Side-chain changes in a nanobody designed against a Runella nucleotidyltransferase domain

The target is a polymerase beta nucleotidyltransferase domain-containing protein from Runella, possibly one domain of it: MVSSFAFFDEIKNYLRQQRVTKAALFGSFARGEQHEFSDIDLAIEKEGMTFFELLQMEEDLEKLTQRKIDIVEFSAIKPSIRPYIIKDLIRLV

The starting nanobody, numbered sequentially along its chain, is: QVQLVESGGGLVQAGGSLRLSCAASGYTSSIRGMGWYRQAPGKERELVAGIRWSDDSTYYADSVKGRFTISRDNAKNTVYLQMNSLKPEDTAVYYCAAKTSGEPTGLYWGQGTQVTVSS

A model of the two together, with the target as the first chain:
């Protein structure tokens, strides 16, 4: 499923160029429940990443994919939603 | 093309509170997020708090969690940093920052406002 979308390869390449150490897809794309206009939800891990660097990554990936990108750090995932995210993760990096 | 003006800094005793304000003007429709950095003498500048424009999700440095609250007022393009239970270690110049998108994309800074917490 994930591999059938060409923009996921672009996402993987971008994240590697940005030295992201861990990245995974979650949400509707991870569950196969996406619509034509679904947002892409990413969890990432990068040493020393700032809030504003995260915002720049969202903008860059939105340009690459033509979709809204929602990025969260793995360490910032609230415990209340963590089981739902971990259950359905599709690893990209 | 975004201008940021901070206010609300000053001298306060430990345990006290201050509220910082940052008013944005100019091309504010391009703002994707705003936040606060601080820099104490002899230390590197650190991100303290941020707020994402799209969904109001927030970020806080571990050192300020539970004590500081960032918020915003869309009608005025203003963000606030409510600083409670202040400690001498919070003494720093506080800088407002804004991340914009589009052309040009960029990171904009205010002039800074001094916060001094006396024991």
């Amino acid at each position: 499923m994930v591999s059938s979308f060409a923009f996921f390869d672009e996402i993987k390449n971008y994240l590697r160029q940005q030295r992201v150490t861990k990245a995974a897809l979650f949400g509707s794309f991870a569950r196969g429940e996406q619509h034509e206009f679904s947002d892409i939800d990413l969890a990432i891990e990068k040493e020393g990443m700032t809030f504003f660097e995260l915002l720049q990554m969202e903008e860059d990936l939105e340009k690459l994919t033509q979709r809204k990108i929602d990025i969260v750090e793995f360490s910032a995932i609230k415990p209340s939603i963590r089981p739902y995210i971990i259950k359905d993760l599709i690893r990209l990096v | 093309q975004v201008q940021l003006v901070e206010s609300g800094g000053g001298l306060v005793q430990a345990g006290g509170s201050l509220r910082l304000s940052c008013a944005a003007s100019g091309y504010t429709s391009s703002i994707r997020g705003m936040g606060w950095y601080r820099q104490a003498p002899g230390k590197e500048r650190e991100l303290v708090a941020g707020i994402r424009w799209s969904d109001d999700s927030t970020y806080y440095a571990d050192s300020v969690k539970g004590r500081f609250t960032i918020s915003r007022d869309n009608a005025k393009n203003t963000v606030y940093l409510q600083m409670n239970s202040l400690k001498p270690e919070d003494t720093a110049v506080y800088y407002c920052a804004a991340k914009t998108s589009g052309e040009p994309t960029g990171l904009y800074w205010g002039q800074g406002t001094q916060v001094t917490v006396s024991s």

All structures and binding effects described here are computed, and none has been measured.

The first variant, G33V/L107E, is less likely to bind than the starting design, by the model. Originally, the binder's Gly33 grazes the target's Phe52 and Leu55, and its Leu107 rests against Phe52. The variant has no reliable placement on the target. Valine may crowd a close approach, or glutamate may suit the aromatic ring poorly.

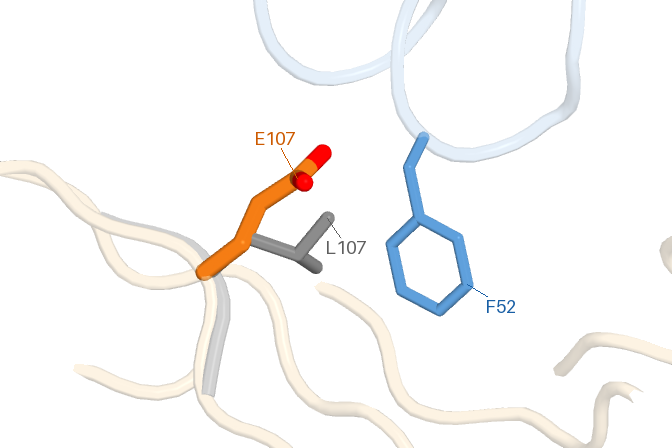
L107E near the target's Phe52, overlaid on the earlier pose, with the old side chain gray, the new one orange and target residues blue. Each close-up shows one of several predicted models, with close polar atoms joined by dashes; the discussion ignores those that don't recur across predictions.

M34F/T105N leaves the predicted chance of binding about the same. The binder's residue 34 only skims the target's Phe51 and Phe52, whether it is methionine or phenylalanine. Thr105 in CDR3 lies at the fringe of the target's Gln56 and Glu59, and Asn105 makes a backbone hydrogen bond with Gln56, without evident benefit. The starting design remains the running best.

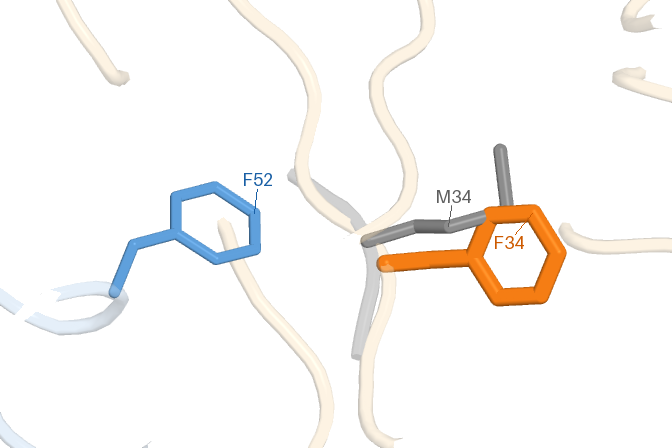
M34F beside the target's Phe52.

With R32N/Y59W/G102K, the model again finds binding about as likely, and the swaps are not kept. In the running best, the binder's Arg32 forms a salt bridge with the target's Glu62, its Tyr59 lies against Phe51, and its Gly102 makes a backbone hydrogen bond with Glu59. The variant's pose is uncertain, so contacts cannot explain why changing these residues costs so little.

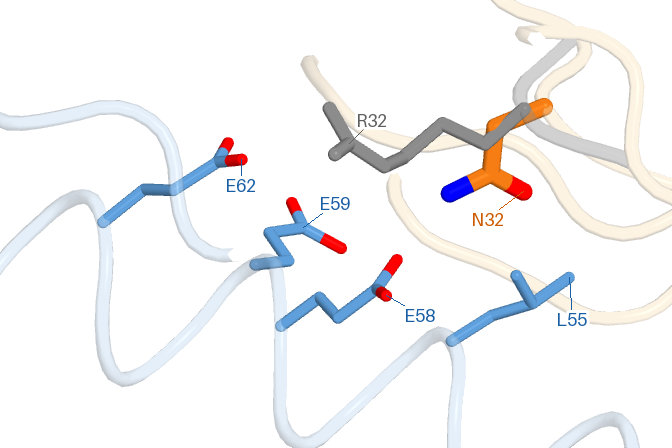
R32N with the target's Leu55, Glu58, Glu59 and Glu62.

G35L/R52M/T100R lowers the modelled likelihood of binding. The binder's Arg52, in CDR2, normally lies against the target's Leu55, pairs with Glu58 and Asp70, and hydrogen-bonds to the backbone of Ile71. Methionine can offer only the nonpolar part of this. The binder's Gly35 and Thr100, which brush the target's Phe52 and Glu59 respectively, also grow larger. No dependable pose emerges to separate these effects.

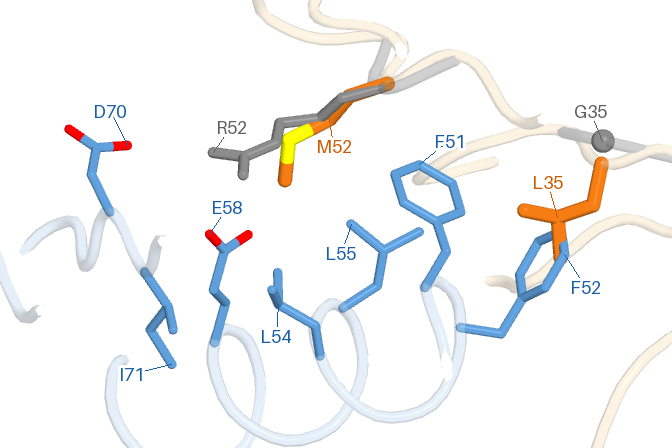
R52M and G35L overlaid on the earlier pose, with the target's Phe52, Leu55, Glu58, Asp70 and Ile71.

The CDR3 variant T100A/E103N/T105N is also predicted to be less likely to bind. The binder's Thr100 and Thr105 touch the target only lightly, Glu103 has no lasting contact, and the variant cannot be placed with confidence. The contacts give no explanation, though an altered loop shape is possible.

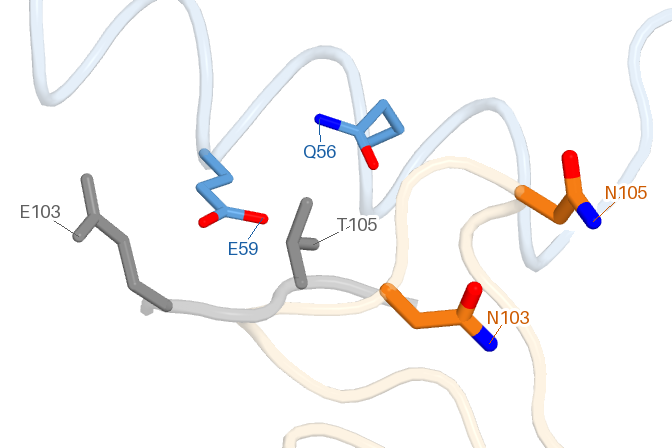
T105N and E103N overlaid on the earlier pose, near the target's Gln56 and Glu59.

For K99F/P104E/T105P, the predicted prospect of binding is essentially unchanged. The binder's Lys99 lies along the target's Phe52, Leu55 and Gln56, hydrogen-bonds to Gln56 and forms a salt bridge with Glu59. Phe99 keeps the packing without the polar bonds, Pro105 settles against Glu59, and residue 104 stays out of steady contact. Elsewhere, the binder's Arg32 gains a salt bridge to Glu59 while Arg52 loses its bridge to Asp70. Gains and losses may cancel, and the starting design stays.

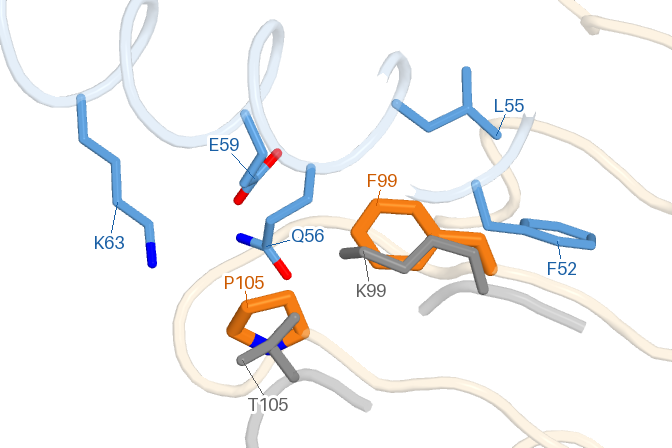
K99F and T105P with the target's Phe52, Leu55, Gln56 and Glu59.

The single swap S101D makes the nanobody more likely to bind, by the model, and becomes the running best. Ser101 in CDR3 sits against the target's Glu59, so aspartate brings like charges together, and the binder's Arg52 also loses its salt bridge to Asp70. Both changes would ordinarily be unfavorable, and the contacts do not account for the gain.

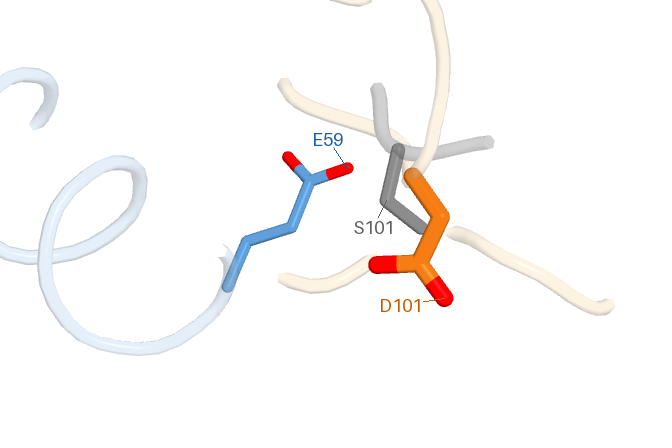
S101D next to the target's Glu59.

K99R, made on this new background, reduces the computed chance of binding. The binder's lysine fits along the target's Phe52, Leu55 and Gln56 and reaches Glu59, whereas arginine yields no trustworthy pose. Positive charge alone is therefore insufficient. Since phenylalanine was tolerated in combination, the site may prefer a side chain that packs well to a longer one with a broad polar tip.

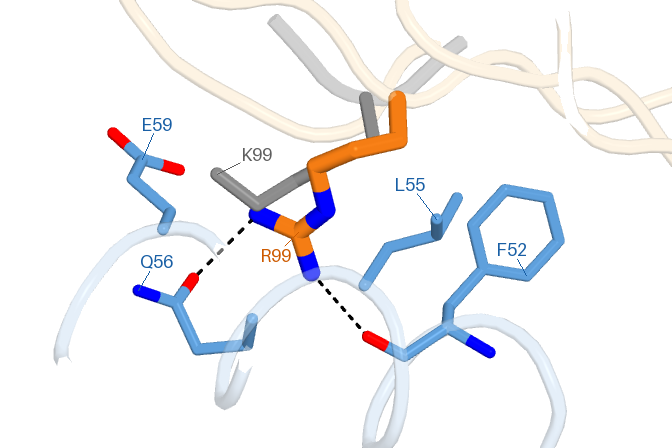
K99R with the target's Phe52, Leu55, Gln56 and Glu59.

R32K/Y59V/G102R is far less likely to bind, according to the model. It replaces the binder residues that meet the target's Glu59 and Glu62 (Arg32), Phe51 (Tyr59) and Glu59 (Gly102), and its pose is unresolved. Earlier swaps at these same positions were neutral but kept an aromatic ring at binder position 59. Valine may cover Phe51 too poorly, although the other swaps and the changed background could also matter.

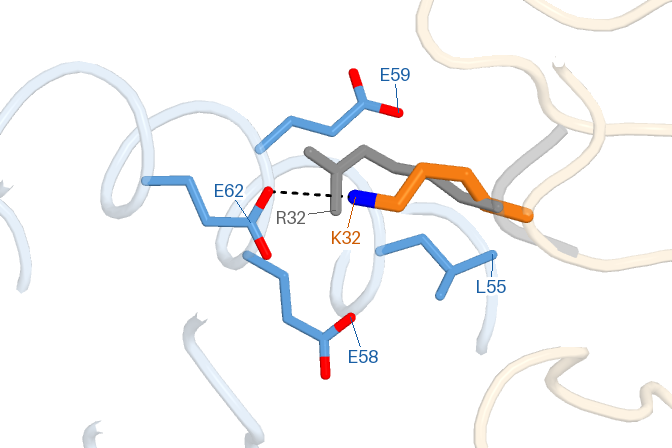
R32K with the target's Leu55, Glu58, Glu59 and Glu62.

M34T/S54K raises the predicted likelihood of binding, and both swaps enter the running best. Ser54 in CDR2 only grazes the target's Lys68, but Lys54 forms salt bridges with Glu58 and Asp70 and a hydrogen bond to the backbone of Ile69. Its long, positive side chain suits this acidic spot between helix and strand. The binder's Thr34 remains as marginal to the interface as methionine was, so lysine is the likelier cause, though it is not tested alone.

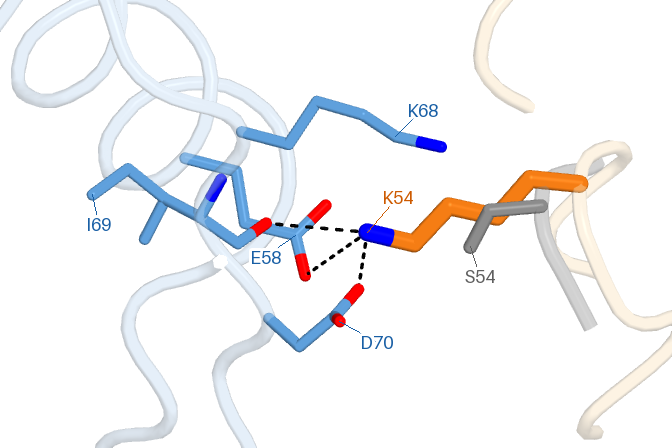
S54K with the target's Glu58, Lys68, Ile69 and Asp70.

Under R32Y/I51T/A98V, binding becomes much less likely in the model. The binder's Arg32 now bridges the target's Glu58 and Glu62 and lies against Glu59. Tyr32 instead meets Phe51, Leu54 and Glu73, hydrogen-bonding to the last, in a different pose. The binder's residue 51 still skims Phe51, while residue 98 loses its faint contact with Phe52. The new contacts apparently do not make up for the old arrangement.

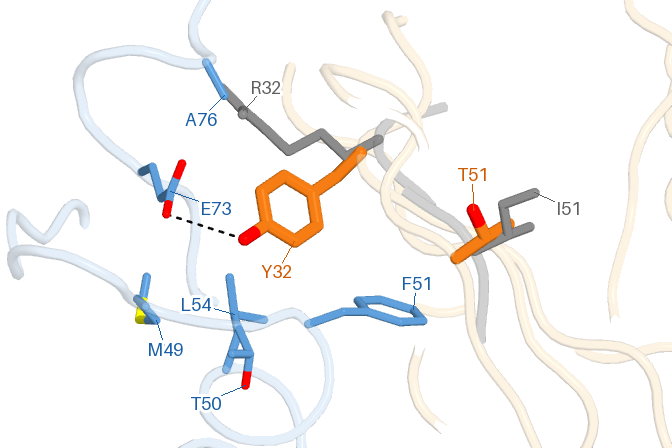
R32Y and I51T near the target's Phe51, Leu54 and Glu73, with the old binder overlaid on the new pose.

G33F/G35F/D101K sharply lowers the modelled chance of binding. The binder's two CDR1 glycines lie at the target's hydrophobic patch of Phe51, Phe52 and Leu55, where there may be no room for rings. Lys101 might be expected to suit the target's Glu59 better than aspartate does, but no reliable pose shows such a pairing.

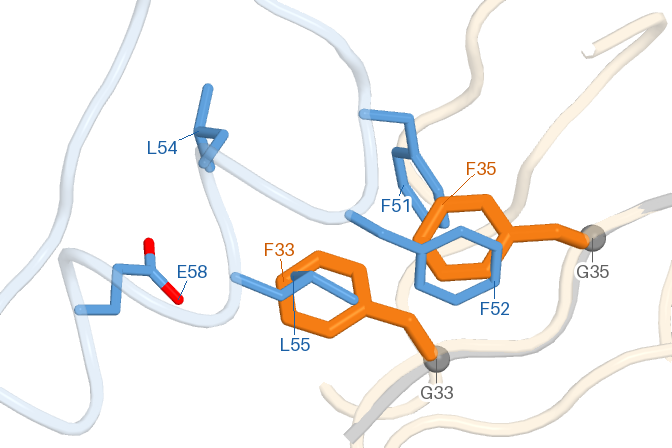
G33F and G35F overlaid on the earlier pose, with the target's Phe51, Phe52 and Leu55.

R52M, this time alone, is predicted to be far less likely to bind. The binder's Arg52 lies against the target's Phe51 and Leu55 while bonding to Glu58 and the Ile71 backbone, and methionine leaves the pose undetermined. The loss belongs to this one swap, and suggests that the site needs arginine's charged, hydrogen-bonding tip as well as its nonpolar stem.

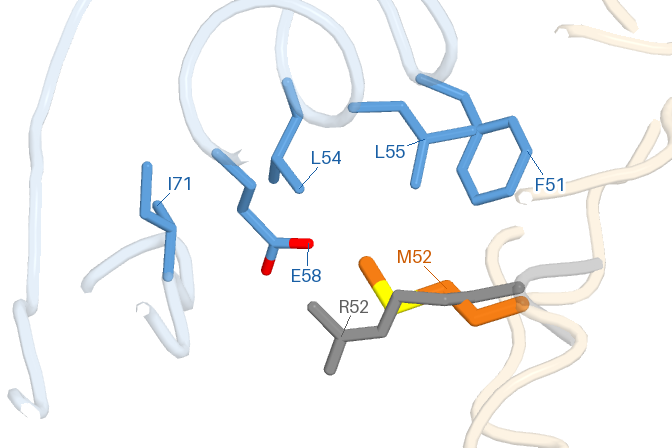
R52M with the target's Phe51, Leu55, Glu58 and Ile71.

Another single swap, G50I, also makes binding much less likely, by the model. Gly50 in CDR2 makes only glancing contact with the target's Phe51, and the isoleucine variant finds no convincing placement. The glycine probably leaves space for the target's ring, which a branched side chain would fill.

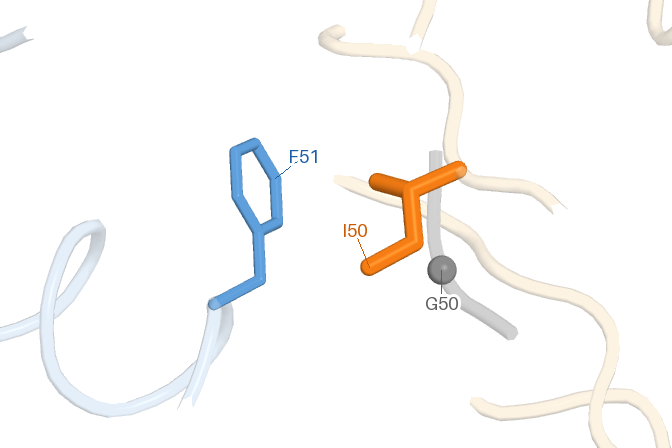
G50I beside the target's Phe51.

With R32K/K54S/E103Y, the computed likelihood of binding falls steeply. The nanobody adopts a different pose, in which its Lys32 meets the target's Phe51 instead of the helix glutamates, and its formerly free residue 103 rests on Ile81. Ser54 keeps none of lysine's bonds to Glu58, Asp70 and Ile69. Losing both sets of salt bridges plausibly frees the binder to shift.

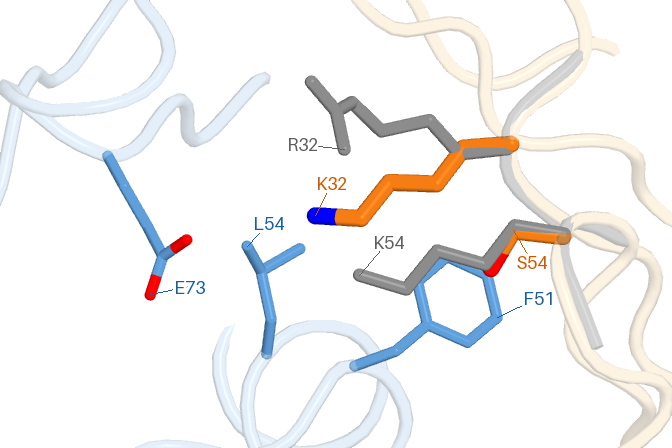
R32K and K54S with the target's Phe51, Leu54 and Glu73, the old binder overlaid on the new pose.

The model rates G33I/T100Y far less likely to bind. Both swaps add bulk where the binder only brushes the target, Gly33 at Phe51, Phe52 and Leu55, and Thr100 at Glu59. The pose is uncertain. Every variant that enlarges Gly33 fares worse, which is consistent with crowding, but each carries other swaps too.

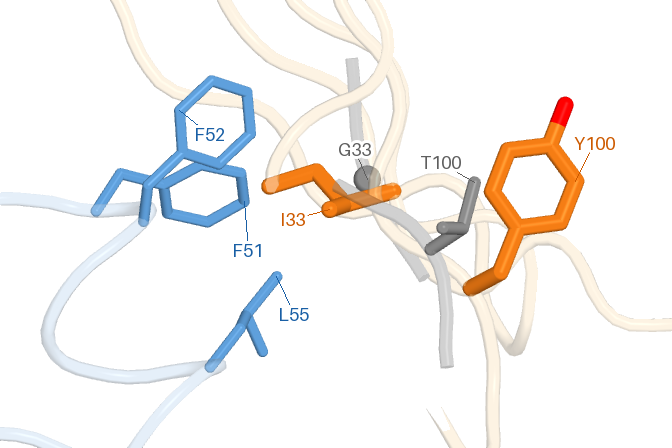
G33I and T100Y with the target's Phe51, Phe52 and Leu55.

I51L/K54V/A97W brings a large drop in the predicted chance of binding. Valine cannot reproduce the bonds from the binder's Lys54 to the target's Glu58, Asp70 and Ile69, and tryptophan may be too large where Ala97 meets Phe52. The change at binder position 51, on the margin of Phe51, is conservative. Without a dependable pose, these remain inferences.

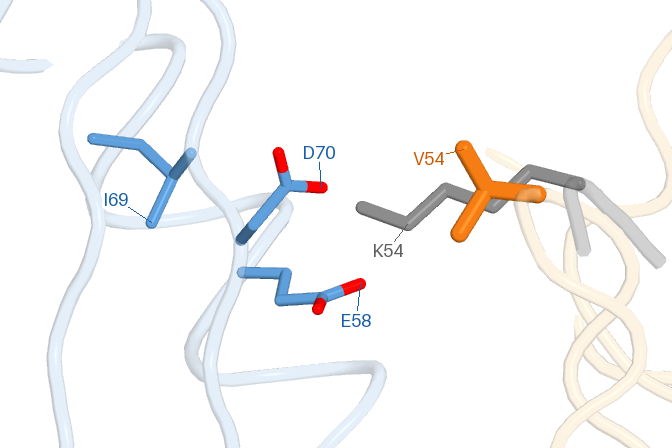
K54V overlaid on the earlier pose, with the target's Glu58, Ile69 and Asp70.

I51L/S57M/L107H is more likely to bind, by the model, and becomes the running best. Ser57 in CDR2 has no stable contact, whereas Met57 lays a flexible nonpolar chain against the target's Phe51. The binder's Leu51 still only skims that ring, and His107 gives up leucine's packing against Phe52 for a light touch on Gln56. Elsewhere, the binder's Arg32 gains packing against Leu55 and Glu58, and Asp101 against Glu59, while Tyr37 leaves Phe52 and Lys99 loses its hydrogen bond to Gln56. Better coverage of Phe51 may help, but no swap is isolated.

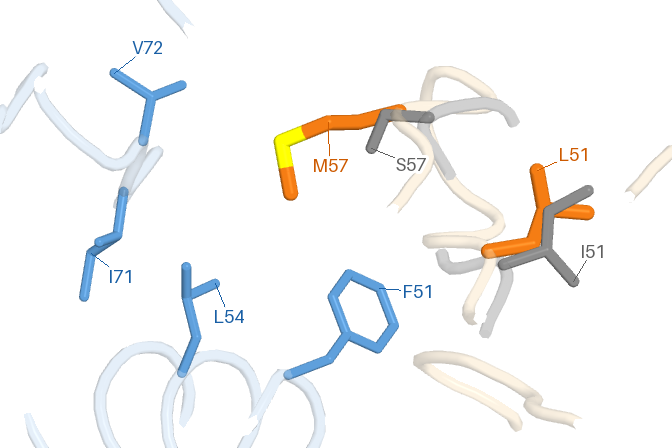
S57M and I51L with the target's Phe51, Leu54, Ile71 and Val72.

This variant is the best overall, carrying M34T/I51L/S54K/S57M/S101D/L107H. It is predicted to be far more likely to bind than the starting design, although its modelled interface is only moderately confident. Its sequence is: QVQLVESGGGLVQAGGSLRLSCAASGYTSSIRGTGWYRQAPGKERELVAGLRWKDDMTYYADSVKGRFTISRDNAKNTVYLQMNSLKPEDTAVYYCAAKTDGEPTGHYWGQGTQVTVSS

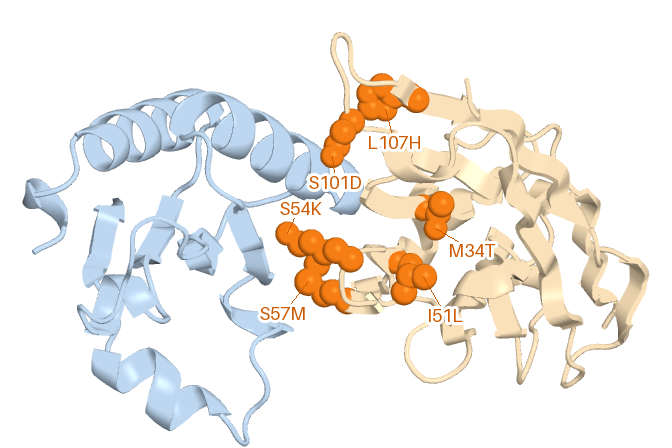
The final complex, with the target pale blue, the binder pale orange and side chains that differ from the start as orange spheres.

The predictions favor a binder that covers the target's hydrophobic Phe51, Phe52 and Leu55 and meets the neighboring acids with long, positive side chains. The binder's Met57 and aromatic Tyr59 cover Phe51, small Ala97 meets Phe52, and Lys99 lies across Phe52 and Leu55 on its way to Glu59. Arg52, the best-supported requirement, ties the target's Glu58 to the Ile71 backbone, and Lys54 links Glu58, Asp70 and the Ile69 backbone. Arg32 pairs with Glu58 and Glu62, though one early variant replaces it without loss. In CDR3, Gly102 makes backbone hydrogen bonds with the target's Glu59 and Lys63, Glu103 pairs with Lys63, and Asp101 is favored despite its acidic neighbors.

The predictions disfavor methionine at binder position 52, arginine at 99 and bulk at Gly50. Less certainly, because the swaps come in combination, they also argue against enlarging Gly33, Gly35 or Ala97, replacing Thr100, or giving up Lys54. Small residues that hardly seem to touch this target may be what lets it come close.